Side-chain replacements in a minibinder against a 4Fe-4S dicluster protein

The target is a bacterial 4Fe-4S dicluster domain-containing protein, with this sequence: MKGKIIINKDLCKGCGFCITACPRELIVFDRAVNAMAIHPAAQSDTGKCNGCGLCAIVCPDIAIEVWREAKQMHGSTGSPSRAKSRGNYGTKKS

The site combines a largely nonpolar surface of short helices and loops with charged side chains on a strand and toward the C-terminus. The starting design is a helical minibinder of 94 residues: PPPPLHNLPPEDRREIREKAINLDLLEEQIEFMPEMARMVSRIKRMNLRMARRRLRRRARGNPRALREIDRAFRRMERRLRRIQRRIERALANQ

Computed backbone of the complex, before any changes:
Amino acid sequence: MKGKIIINKDLCKGCGFCITACPRELIVFDRAVNAMAIHPAAQSDTGKCNGCGLCAIVCPDIAIEVWREAKQMHGSTGSPSRAKSRGNYGTKKS
Amino acid sequence: PPPPLHNLPPEDRREIREKAINLDLLEEQIEFMPEMARMVSRIKRMNLRMARRRLRRRARGNPRALREIDRAFRRMERRLRRIQRRIERALANQ
């Protein structure tokens, strides 16, 4: 399954839980700071993400949106949903 | 059915809803990655407790909002305990 995440860097307070929770180690701290002068989480390699959503589950700031490729349903159209700290099954809405 | 949250500001209602939806994502990972699901469930429990304290501070002086917050978080905590039991069963079956 292929996936990606979108991190709202201005909501992120830099706790690092998402880094610990990513089983593929795809999340790092951004070298740049956000508006709170904190180095937020950033995805380092989007090609290996499977969209499992563990990072969103642990985010206390609801800063992570998860997108996943549709695998099971025909006629699907993937679209992003605004799932803060929730796995987004951007797989489809049929 | 989800508990009513009529006495909370919209952003706090949204936070509670998103945290509840994230339990669905955690459930999906039990059979696929039970060890990681266990670690994430422990972080989630801590995050729920911290979020409850923060929302209760924001609702100080509003007993209806406090009751709504407590009811919603008790429901999520009960569900998380059921998820954790499922995780332990999945680990025991390896």

The binder's first helix lies against target I57 and I62, and its second covers target F17, A21, L54 and V58. All structures here are models, and each statement about binding is a prediction computed from them, not a measurement. Every candidate is made from the running best and compared with it, and replacements always refer to binder positions.

The first candidate is E18W/L25Y. In helix 1, E18 touches target I62 and forms a salt bridge with target R86, while L25 rests on target I57 and Y89. It is predicted to bind far worse than the start. No reliable pose emerges. The aromatic rings may be too bulky here, but their effects cannot be separated.

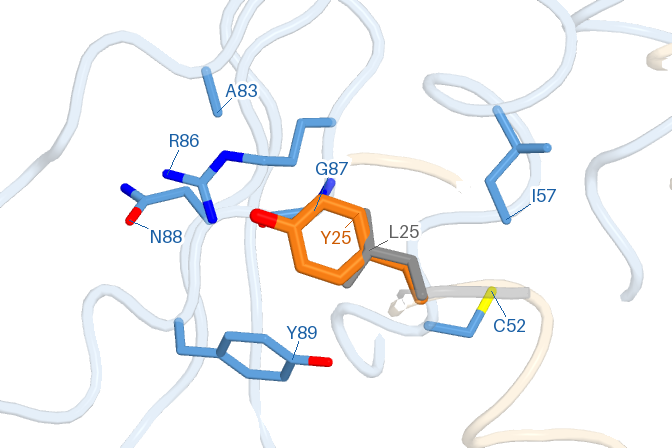
L25Y laid onto the earlier pose, with the old side chain gray, the new one orange and target residues, including I57 and Y89, blue. Only one of the repeated predictions is pictured each time, with dashes for its possible hydrogen bonds; only those that persist from model to model count as bonds in the text.

E18K/M33R changes the same glutamate along with loop residue M33, which lies against target P23, C52 and L54. This is a far poorer predicted binder, and its placement is uncertain. Lysine could repel target R86, and arginine brings charge to a nonpolar patch.

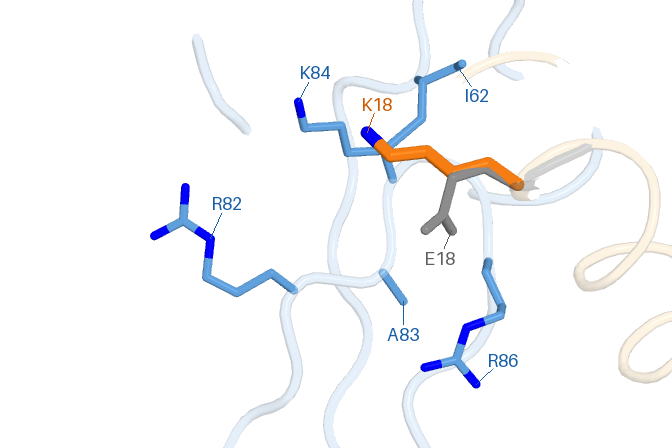
E18K laid onto the earlier pose, near target I62, R82 and R86.

N47D alters a helix 2 asparagine that hydrogen-bonds to the backbone of target V58 and touches target P60. The candidate is predicted to bind worse. D47 keeps the P60 contact but loses the hydrogen bond, probably because aspartate cannot donate to a backbone carbonyl as an amide can. Binder N22 also loses its bond to the backbone of target A56.

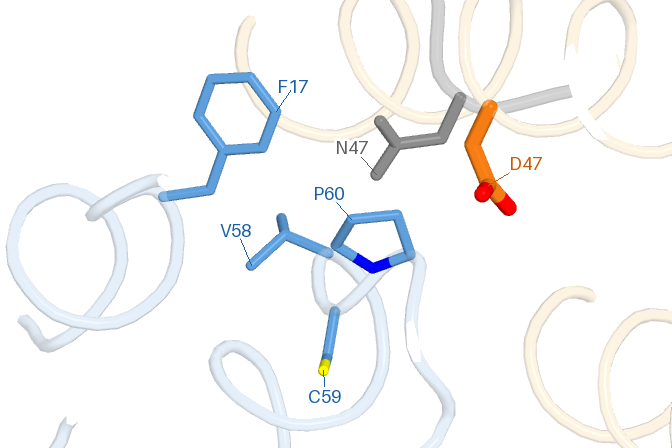
N47D beside target V58 and P60.

E18R/E28D replaces the glutamates that pair with target R86 and R68, respectively; E28 also touches target Y89. The result is a poorer predicted binder. It adopts a different pose, in which R18 forms a salt bridge with target E25 and D28 has no lasting contact. Reversing one charge and shortening the reach of the other may disfavor the original arrangement.

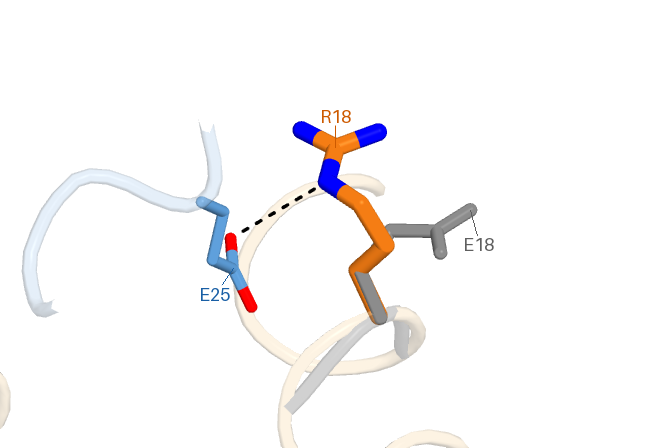
E18R near target E25, with the old binder laid onto the new pose.

In E15I/E28R, the E28 that pairs with target R68 changes together with E15, a helix 1 neighbor of target I62. This candidate is predicted to bind about as well as the start, which remains the running best. The pose changes, and neither new residue holds a steady contact. The contacts do not explain why losing the salt bridge costs so little.

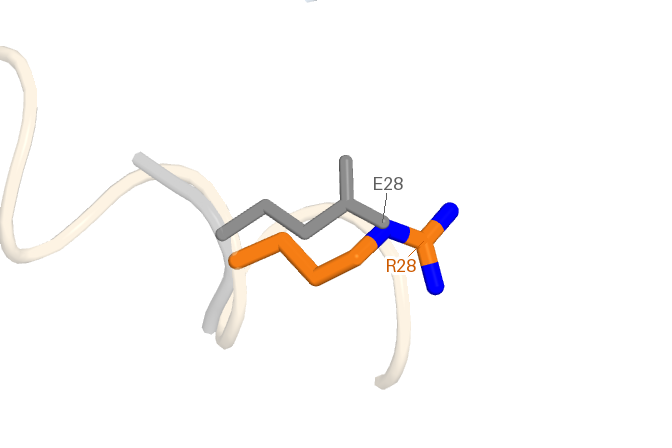
E28R with the old binder laid onto the new pose and no target residue close enough to draw.

E18L/N22F replaces the partner of target R86 and the helix 1 asparagine that bonds to the backbone of target A56 beside I57. Predicted binding is far worse, with no dependable pose. Neither new side chain can make the old polar interaction, and the ring may also crowd the interface.

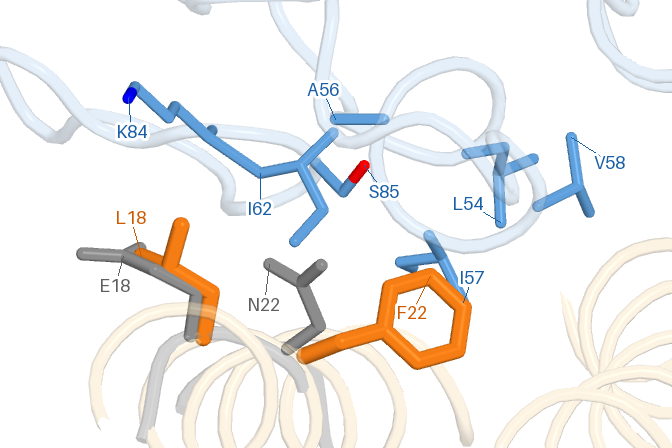
E18L/N22F laid onto the earlier pose, near target A56, I57 and I62.

M36R changes a helix 2 methionine in contact with target A21, P23 and L54. It gives a better predicted binder and becomes the running best. R36 still lies against P23 and L54, and it adds hydrogen bonds to the backbone of target T20 and A21. Its long aliphatic stem likely stands in for methionine while its tip reaches exposed carbonyls.

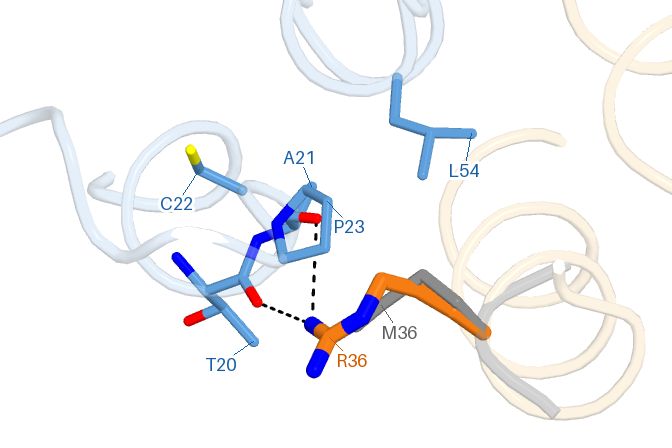
M36R among target T20, A21, P23 and L54.

On that background, L25Q/E28M replaces the leucine against target I57 and the glutamate that meets target R68 and Y89. The candidate is predicted to bind far worse and cannot be placed with confidence. A plausible cause is that a nonpolar contact turns polar while a salt bridge loses its acid.

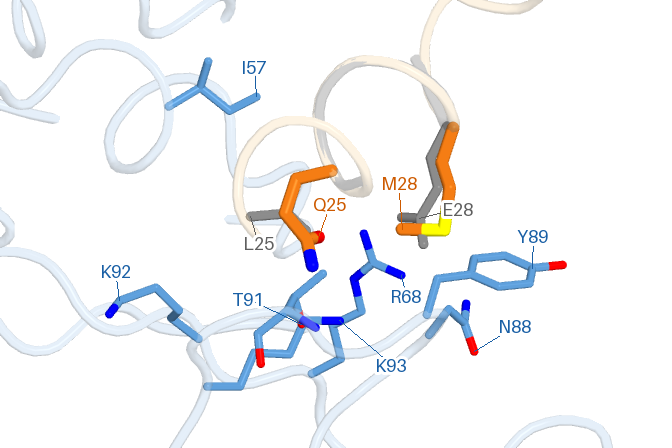
L25Q/E28M laid onto the earlier pose, near target I57, R68 and Y89.

M33I acts on the loop methionine spanning target P23, C52 and L54. It is a poorer predicted binder. I33 reaches only L54, which suggests that a shorter, branched side chain cannot cover this patch despite being hydrophobic.

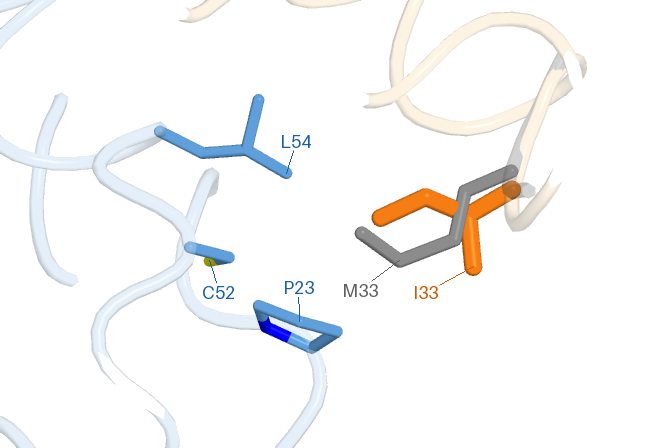
M33I with target P23, C52 and L54.

Q29E/I43A involves both interface helices. Q29 hydrogen-bonds to the backbone of target C52 and touches target L54, and I43 sits against target F17 and V58. The pair is predicted to bind far worse. No clear pose is found, and either the missing amide donor or the reduced nonpolar bulk could be responsible.

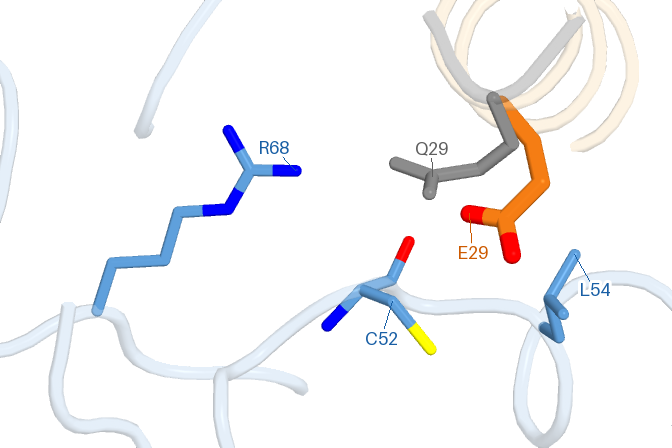
Q29E laid onto the earlier pose, near target C52, L54 and R68.

L26M/V40Y changes two neighbors of target I57, with V40 also meeting target L54 and V58. A far poorer predicted binder results, without a trustworthy pose. Tyrosine may not fit the space that valine occupies, though L26M could contribute too.

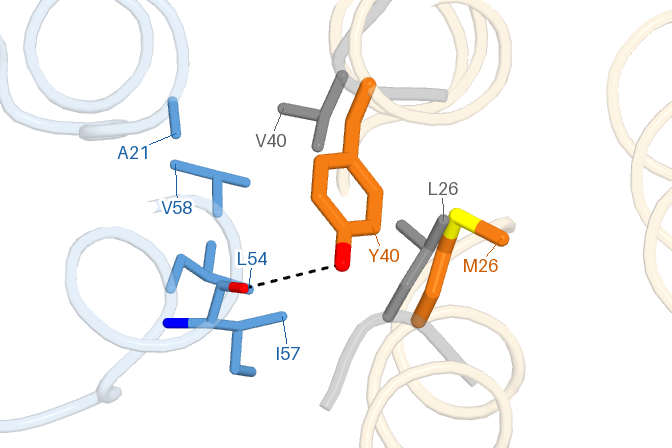
L26M/V40Y with target A21, L54, I57 and V58.

E18P/Q29N replaces E18, which in the running best touches only target I62, and the glutamine bonded to target C52. It is predicted to bind far worse, and its position on the target is unresolved. Proline may disrupt helix 1, and asparagine may be too short to keep the hydrogen bond.

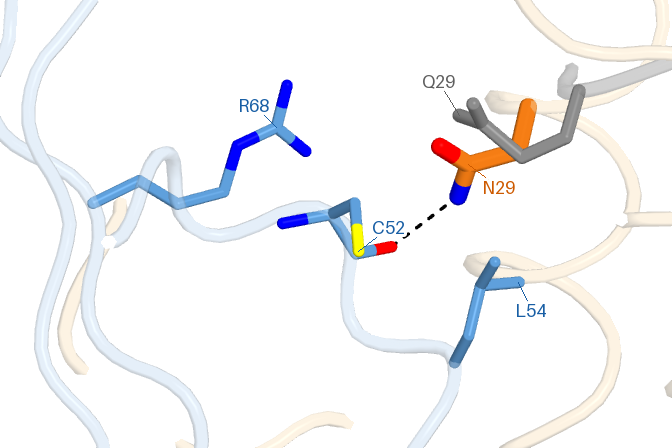
Q29N with target C52, L54 and R68.

N22D/M33L alters the asparagine bonded to target A56 and the methionine over target P23, C52 and L54. This makes a far poorer predicted binder with no settled pose. As with N47D, an acid replaces an amide that probably donates to the backbone, and leucine may lack methionine's reach.

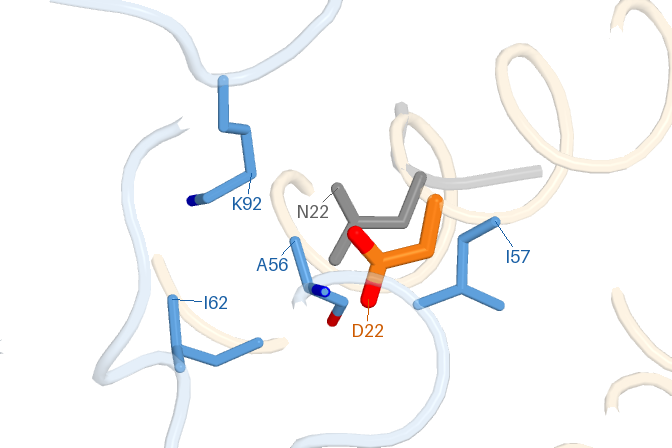
N22D laid onto the earlier pose, near target A56 and I57.

K44F/R45Q changes adjacent helix 2 residues: K44 touches target I57, while R45 has no regular target partner. The candidate is predicted to bind better, so both replacements join M36R in the running best. F44 keeps the I57 contact and Q45 makes none consistently. A ring plausibly suits isoleucine better than lysine does, but neither replacement is tested alone.

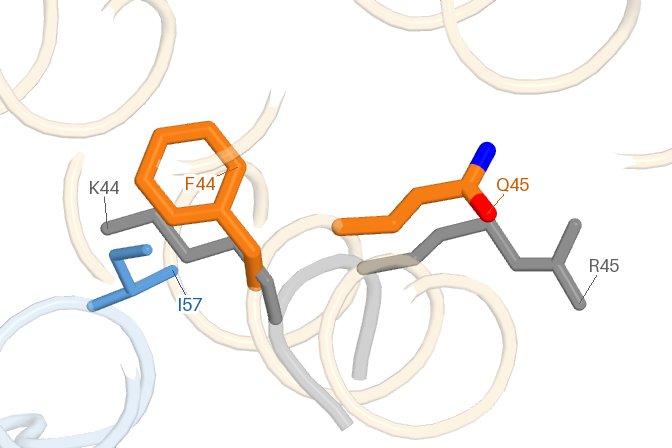
K44F/R45Q with target I57.

M39I/N47Q replaces a helix 2 methionine touching target T20 and the asparagine at target V58 and P60. Predicted binding is far worse. I39 only grazes T20, and Q47 keeps the backbone bond but leans on V58 instead of P60. Binder M33 trades target L54 for C52, and binder V40 gains target A21. These shifts suggest an altered fit but do not readily explain so large a drop.

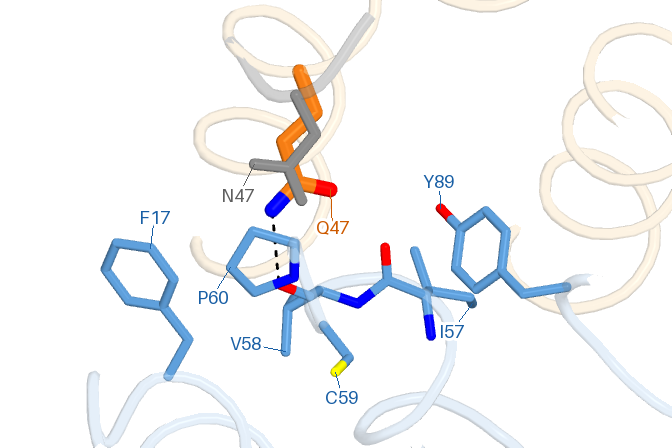
N47Q near target F17, V58 and P60.

V40A/R86E changes the valine against target L54, I57 and V58, plus the binder's own R86, in helix 3 and without steady target contact. This is a better predicted binder, and both replacements are kept. A40 just brushes those target residues, and E86 has no stable partner. Binder E18 gains a salt bridge to target R82, binder K19 and N22 gain contacts with target I62 and A56, respectively, and binder M39 leaves target T20. A smaller residue at 40 may let helix 1 settle closer, consistent with the poor V40Y candidate. The added negative charge could also suit this basic target.

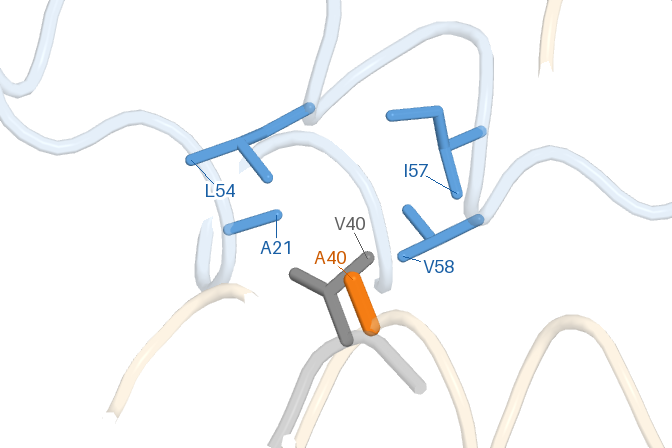
V40A with target A21, L54, I57 and V58.

The overall best carries M36R/V40A/K44F/R45Q/R86E. It is predicted to bind far better than the start, with a confidently modeled interface. Its sequence is: PPPPLHNLPPEDRREIREKAINLDLLEEQIEFMPERARMASRIFQMNLRMARRRLRRRARGNPRALREIDRAFRRMERRLRRIQREIERALANQ

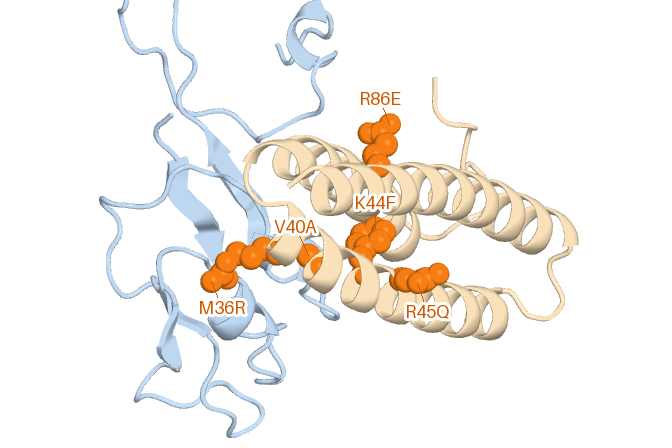
The final complex, with the target pale blue, the binder pale orange and side chains that differ from the start as orange spheres.

The predictions favor a binder that covers the target's nonpolar surface and hydrogen-bonds to the backbone around it. Binder L25, L26 and F44 gather on target I57, I43 and M46 cover target F17, and the long, flexible M33 spans target P23, C52 and L54. The amides N22, Q29 and N47 bond to the backbone of target A56, C52 and V58, respectively. R36, the only gain isolated to one replacement, does the same at target T20 and A21. Alanine at 40 and phenylalanine at 44 are favored, though each arrives with a second change.

Glutamates at 18 and 28 pair with target arginines, but the evidence for needing them is less direct: both change only in paired replacements, and one candidate does without E28 in another pose. The predictions argue against an acid at 47 and isoleucine at 33. More tentatively, they disfavor acids at 22 and 29, amides of a different length at 29 and 47, and aromatic bulk at 18, 22, 25 or 40.